# A nanobody against an HPt domain protein, mutant by mutant

The starting design is a 123-residue nanobody that rests mainly against helices of its target, an HPt domain-containing protein from Nitrososphaerota. All structures and binding effects described here come from computational prediction, not from experiments.

Target sequence: MSEEFLRVAKKEVSDDISAIGNLLKTCSTDSDVQKTASEIEKHIHKIKGLAPMMGQVEIGEVAALLDTLLKLVVSGRKIDGIYETLCSSFDTMDKKINGLDSDMLSLRSQILQVHKSVLQ

Starting nanobody: QLQLVESGGGLVQAGGSLRLSCTASGFTYAMGWFRQGPGKEREFVASISLSGRRKNYADSVKGRFTISRDNAKNTLYLQMNSLKSEDTAVYYCAATDRINRSGYRSESDFDYWGKGTRVTVSS

Predicted complex (target, then binder):
Amino acid sequence: MSEEFLRVAKKEVSDDISAIGNLLKTCSTDSDVQKTASEIEKHIHKIKGLAPMMGQVEIGEVAALLDTLLKLVVSGRKIDGIYETLCSSFDTMDKKINGLDSDMLSLRSQILQVHKSVLQ
Amino acid sequence: QLQLVESGGGLVQAGGSLRLSCTASGFTYAMGWFRQGPGKEREFVASISLSGRRKNYADSVKGRFTISRDNAKNTLYLQMNSLKSEDTAVYYCAATDRINRSGYRSESDFDYWGKGTRVTVSS
């Protein structure tokens, strides 16, 4: 991959992560996420596709799990814990993309454990 | 069985500070601190959500105590500043895996408990 592609891809992924953070500012409950889920899912879907191409495999794997959950929320399913999961995911991905100390493997395990009845 | 181990308790002068830690042996959803003073019932001190964005405090400690967690280390903290003799108690770490407990302020909201760490505030 060219250096220019990687620079542009990193900016796009970072911008999508930031957009999710801004959308979460308007939320405080799972019910609030229900109302905003379609917009959040659009950004998560883009991260799912692009992050692996720039070598951010862990961000891509988390984005794939979140995309699955958010598609269900968009379809009308009520997923308990989705607000806290999105908040944890934003905080960890934001640290990761900015080169800060982050624990993406622990985050992935938390998502799978909290939402295992849905993600099986 | 999830295990919670508190540490950091001790003797401190009034006006001083102490930081409590609680290490969990595995994943927890919400966590909190309770305390039991001499001759008193155990009471709520503080609780924190999985993301750390929702924090609750008892009125008696608000502004003096700060709850935090480090999910990478499975560790809960309580920073206690401006300590008073009334803060003398055994402090208990509490945790739950249950979702849909929006308050996390009551003993019944928590399923797992540590053995406690003693804090003594002298005048």

Residues are numbered sequentially along each chain, not by an antibody scheme. The binder's F27, Y29 and L50 cover a patch formed by target Q110, Q113 and V114. Binder S49 and S51 hydrogen-bond to target E84, binder R53 forms a salt bridge with target D91, and binder I99 and N100 meet D80 in a target loop. Each mutant is made from the template, meaning the best design so far.

## 1. L50Y/R53P

What happens when binder L50 becomes tyrosine and R53 becomes proline?

Result: Predicted affinity is far lower. In the template, L50 touches target Q110, while R53 lies against target C87 and pairs with D91. The mutant cannot be placed reliably. Proline would forfeit the salt bridge and restrict the backbone, but this pair does not separate the two replacements.

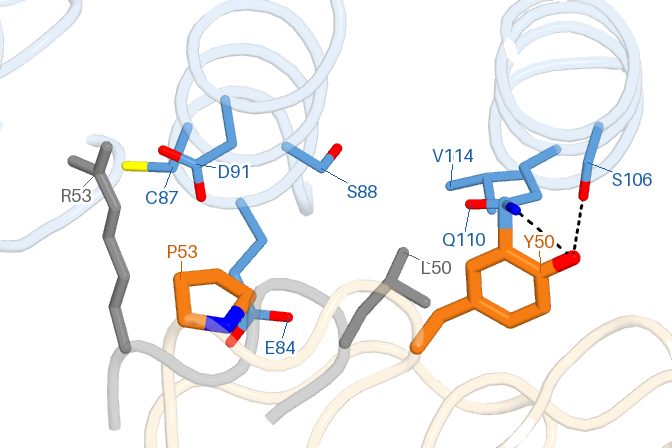
L50Y/R53P near target C87, D91 and Q110, with old side chains in gray, new ones in orange and target residues in blue. These views use one predicted model apiece and draw its polar contacts as dashes; a bond that most other predictions lack is treated as absent in the text.

## 2. R53H

How does histidine compare with arginine at binder position 53?

Result: R53H underperforms in silico, and its pose is uncertain. Histidine is shorter and mostly uncharged, so it probably cannot reproduce arginine's salt bridge to target D91.

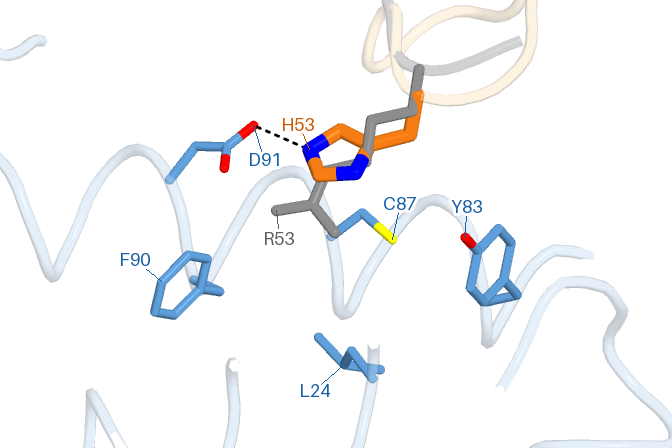
R53H with target Y83, C87, F90 and D91.

## 3. S51P

What does proline do in place of binder S51?

Result: S51P is predicted to bind far more weakly. The serine touches target C87 and makes hydrogen bonds to E84, including one through the backbone. No dependable pose emerges for proline, which lacks both a hydroxyl and a backbone NH and may therefore break those bonds.

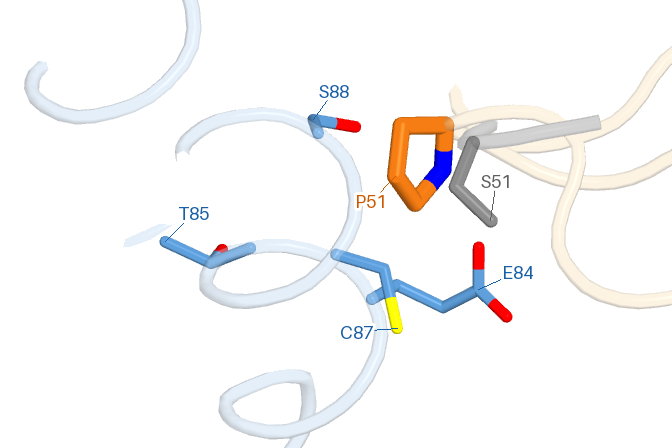
S51P laid onto the template's pose, beside target E84, T85, C87 and S88.

## 4. S51Y/I99K

How does the binder fare with tyrosine at 51 and lysine at 99?

Result: S51Y/I99K is superior by the score and becomes the template. Y51 gives up serine's hydrogen bonds to target E84, bonds to T85 instead, and lies across E84, T85, S88, L107, Q110 and V114. K99 keeps isoleucine's contact with target D80 and also reaches V114. The pose shifts, bringing binder R54 against target E84 and taking binder F27 off Q110. The ring's broad coverage plausibly helps, though both replacements may contribute.

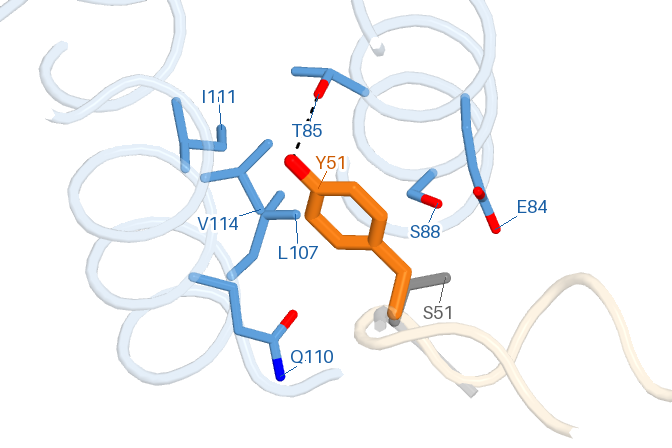
S51Y, with the old binder laid onto the new pose, among target E84, T85, S88 and V114.

## 5. K99V

What follows from exchanging binder K99 for valine?

Result: Predicted affinity drops sharply. Lysine spans target D80 and V114, whereas the valine mutant has no reliable placement. A short, branched side chain may fit this binder loop poorly.

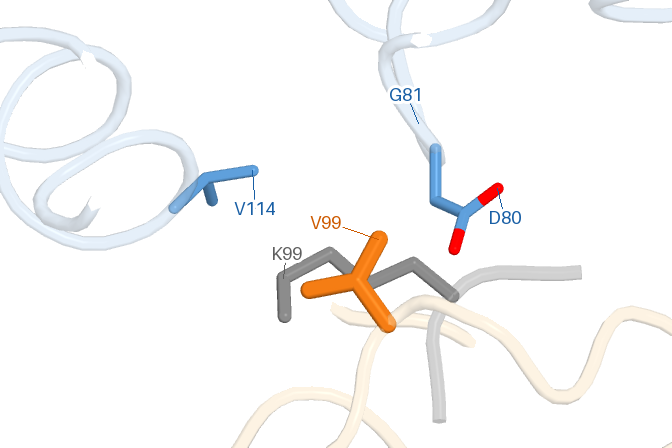
K99V near target D80, G81 and V114.

## 6. F27N

What if binder F27 becomes asparagine?

Result: F27N is far inferior by the score. Phenylalanine rests on target Q113 and V114, and without it the pose is uncertain. A small polar amide is probably a poor cover for the nonpolar valine.

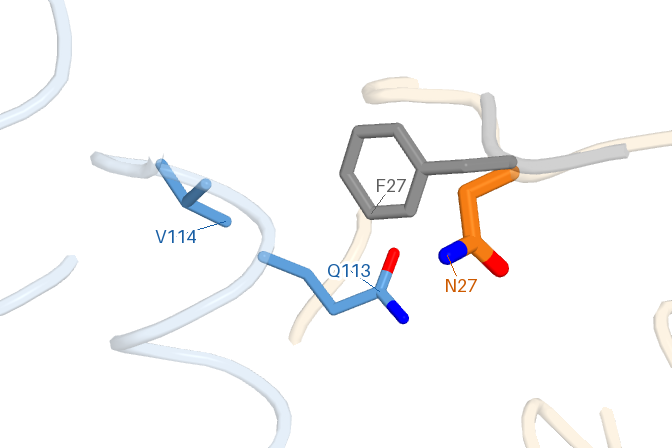
F27N laid onto the template's pose, beside target Q113 and V114.

## 7. K99I

What is the effect of returning binder position 99 to isoleucine?

Result: K99I is predicted to bind more weakly. Isoleucine retains the contact with target D80 but not V114, and binder Y51 loses target L107 and V114. This reversal shows that lysine contributes, relative to isoleucine, when Y51 is present.

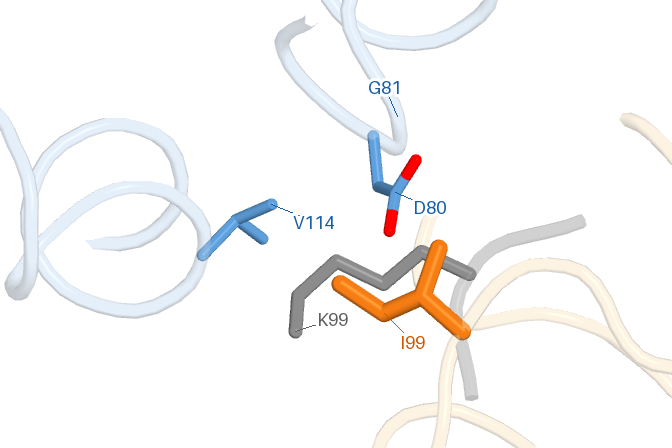
K99I with target D80, G81 and V114.

## 8. L50N

How does asparagine perform in place of binder L50?

Result: L50N underperforms by a wide margin in silico. In this template, leucine sits against target Q110 and V114. The mutant yields no trustworthy pose, and the likely cause is the loss of nonpolar surface over that patch.

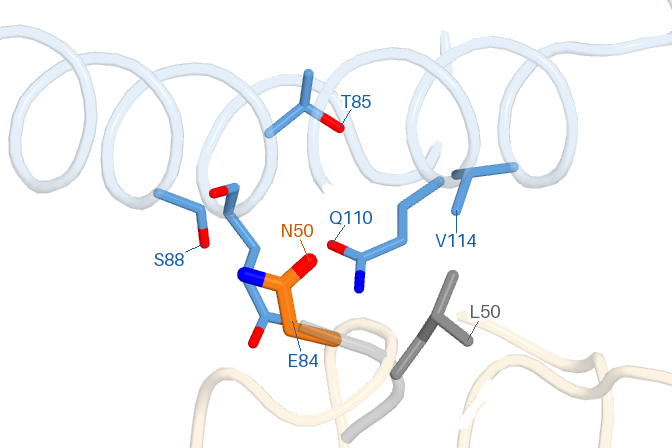
L50N laid onto the template's pose, near target E84, Q110 and V114.

## 9. F27N/R101Q

What happens when F27N is combined with glutamine at binder position 101?

Result: Predicted affinity is much lower. N27 loses phenylalanine's hold on target Q113 and V114, and neither R101 nor Q101 touches the target consistently. Given mutant 6, F27N could account for the loss alone.

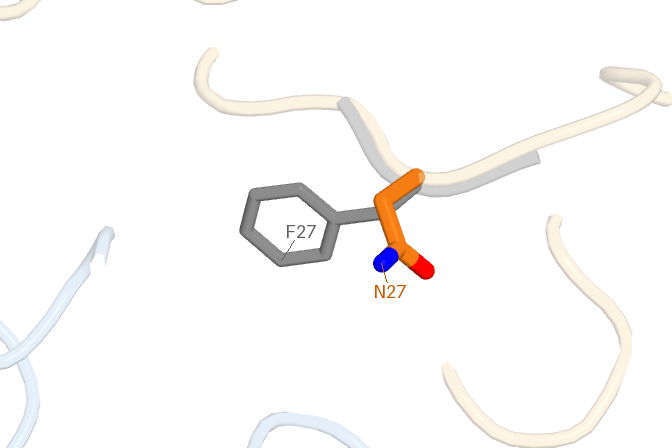
F27N, with the old binder laid onto the new pose and no target residue near enough to draw.

## 10. L50Y/K99A

What do tyrosine at binder position 50 and alanine at 99 do together?

Result: L50Y/K99A outperforms the template in silico and is carried forward. Y50 covers target Q110 and V114 as leucine does, while A99 keeps target D80 but gives up V114. Binder N100 gains contact with D80, and binder Y51 leaves target L107.

These contacts do not clearly explain the gain, and neither replacement is tested alone. Still, position 99 evidently need not be positive, so the trouble with valine and isoleucine may be their branching next to the backbone. R53P also now looks the likelier culprit in mutant 1.

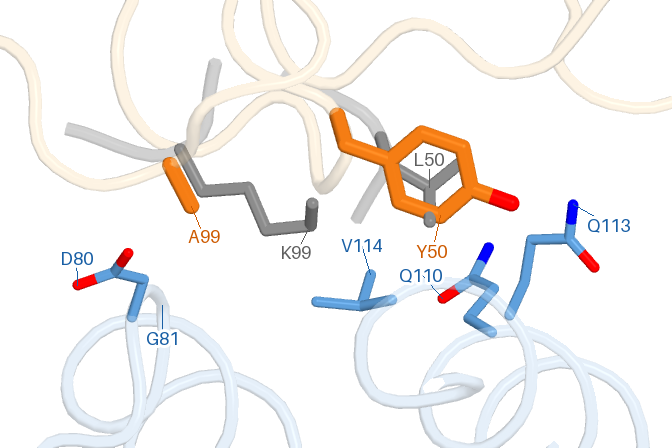
L50Y/K99A with target D80, G81, Q110, Q113 and V114.

## 11. R101D

What comes of reversing the charge at binder position 101?

Result: R101D is predicted to bind more tightly and becomes the template. Arginine makes no lasting contact, but aspartate settles against target T29 and D30 and hydrogen-bonds to the D30 backbone. Binder N100 loses its packing against target D80. A short carboxylate is a good acceptor for backbone NH groups, which may outweigh the repulsion from D30's nearby negative charge.

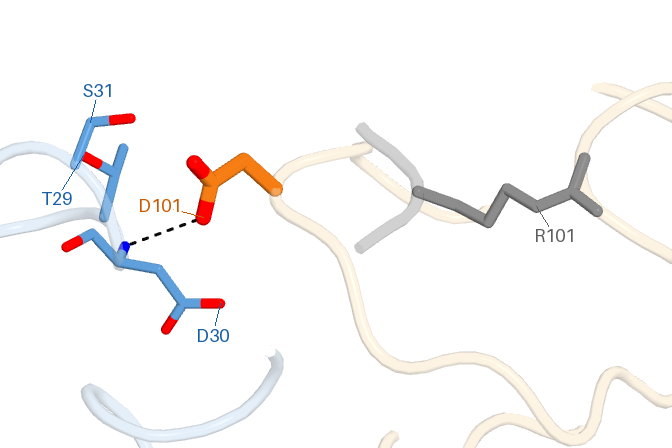
R101D, with the old binder laid onto the new pose, beside target T29, D30 and S31.

## 12. R105Y

What does tyrosine do in place of binder R105?

Result: Predicted affinity is higher, and R105Y is kept. Neither side chain steadily contacts the target, but binder D101 gains hydrogen bonds to the backbone and side chain of target S31. The benefit seems indirect, perhaps through the shape of the binder loop.

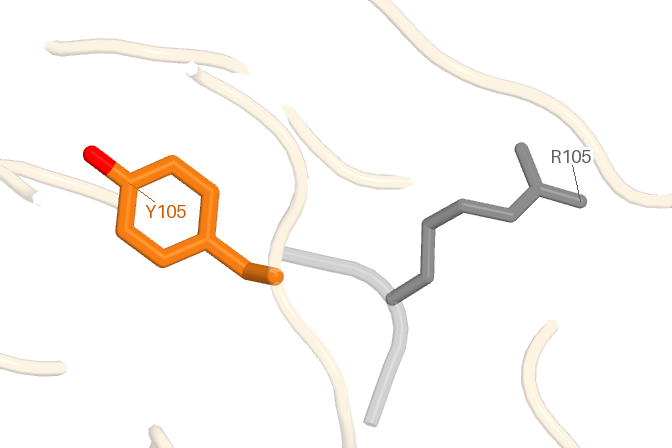
R105Y, with the old binder laid onto the new pose and no target residue within drawing range.

## 13. Y29R/Y51R

How does the binder respond to arginine at both 29 and 51?

Result: By the score, Y29R/Y51R is greatly inferior. In the template, Y29 hydrogen-bonds to target E84, Y51 does so to T85, and both touch V114. The mutant has no convincing pose. Although E84 is acidic, flexible positive side chains apparently cannot stand in for both rings; the share of each replacement is unknown.

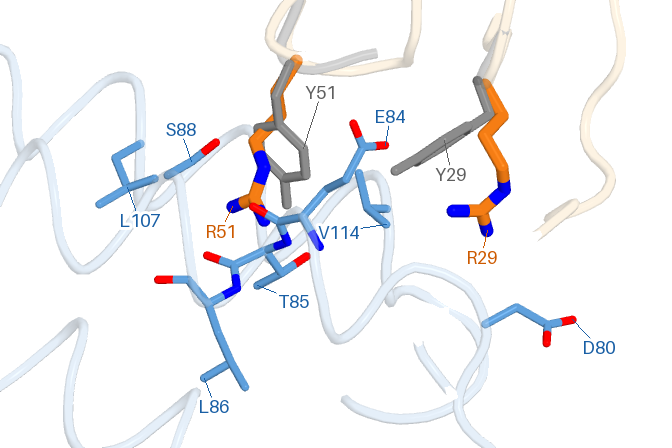
Y29R/Y51R laid onto the template's pose, among target E84, T85, S88 and V114.

## 14. R54Q/D101H

What if binder R54 becomes glutamine and D101 becomes histidine?

Result: This mutant is predicted to bind much more weakly. Q54 still touches target E84 but lacks arginine's contact with Y83 and its hydrogen bonds to S28 and E84. H101 only grazes target T29 and D30, losing aspartate's bonds to D30 and S31. Binder R53 gains a backbone hydrogen bond to target E84, seemingly too little to compensate. Either replacement, or both, could be responsible.

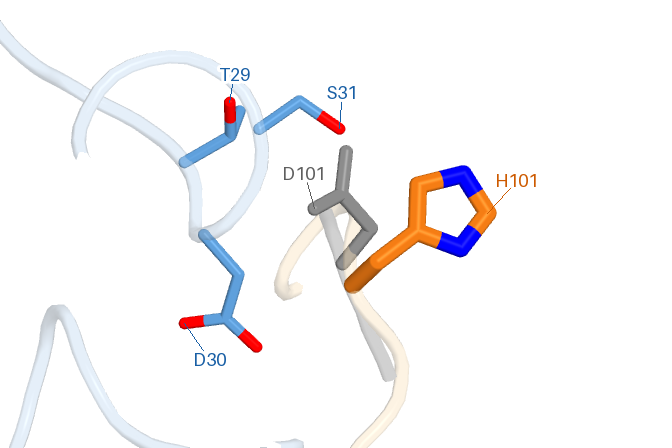
D101H beside target T29, D30 and S31.

## 15. Y29G

What is the effect of glycine at binder position 29?

Result: Y29G underperforms heavily in silico. Tyrosine's contacts with target E84 and V114 vanish and the pose shifts. Binder S49 and R54 also lose their hydrogen bonds to E84, and R54 its bond to target S28, suggesting that the ring helps position its neighbours.

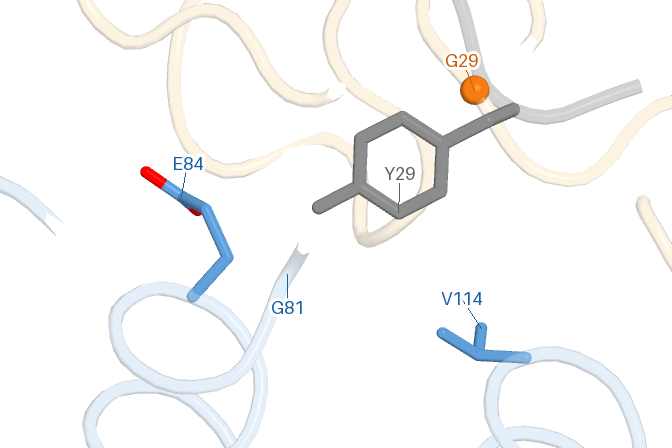
Y29G with target G81, E84 and V114.

## 16. Y29L

How does leucine compare with tyrosine at the same position?

Result: Predicted affinity is far lower for Y29L. Leucine only brushes target V114 and has no hydroxyl to offer E84. The backbone hydrogen bond to E84 passes from binder R54 to R53, and binder Y50 gains a bond to target Q113. Nonpolar bulk alone appears insufficient without tyrosine's reach and polar tip.

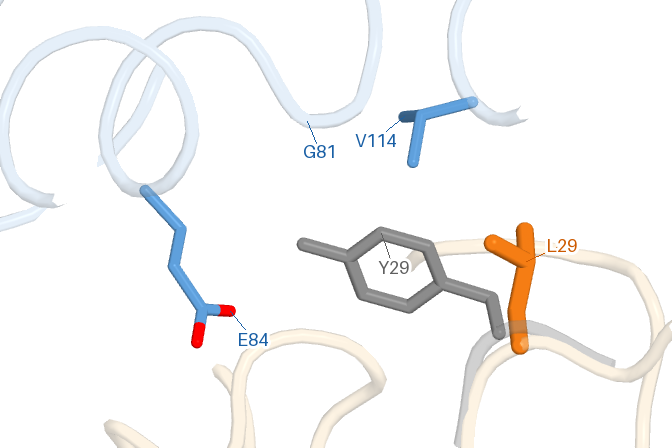
Y29L near target G81, E84 and V114.

## The final design and what the target wants

The best design is mutant 12, which carries L50Y/S51Y/I99A/R101D/R105Y relative to the start. It is far superior to the start by the score, and its interface is predicted with confidence.

Final nanobody: QLQLVESGGGLVQAGGSLRLSCTASGFTYAMGWFRQGPGKEREFVASISYYGRRKNYADSVKGRFTISRDNAKNTLYLQMNSLKSEDTAVYYCAATDRANDSGYYSESDFDYWGKGTRVTVSS

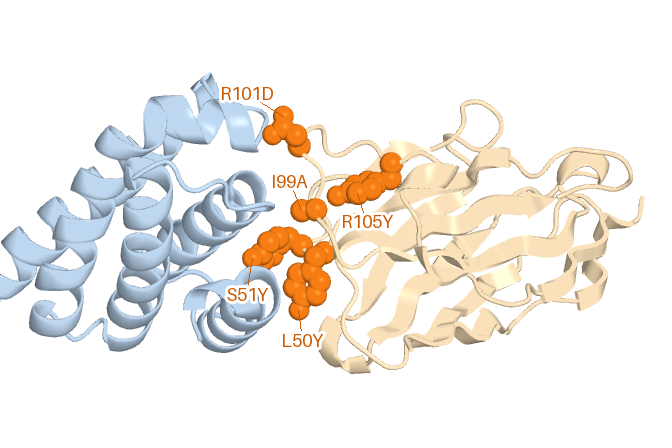
The final complex, with the target in pale blue, the binder in pale orange and side chains that differ from the start as orange spheres.

The predictions favor aromatic residues at binder positions 27, 29, 50 and 51, gathered around target V114. Tyrosine particularly suits 29 and 51, where it also hydrogen-bonds to target E84 and T85, respectively. Polar contacts surround this core: binder S49 bonds to target E84, R53 pairs with target D91, R54 links target S28 and E84, and D101 bonds to target D30 and S31. Alanine at 99 is favored in combination with Y50, and tyrosine at 105 seems to help indirectly.

The predictions disfavor asparagine at 27 or 50, glycine or leucine at 29, proline at 51, histidine at 53, and valine or isoleucine at 99. Y29R/Y51R and R54Q/D101H are disfavored as pairs. Against this surface, shape and well-placed hydrogen bonds appear to be better guides than net charge.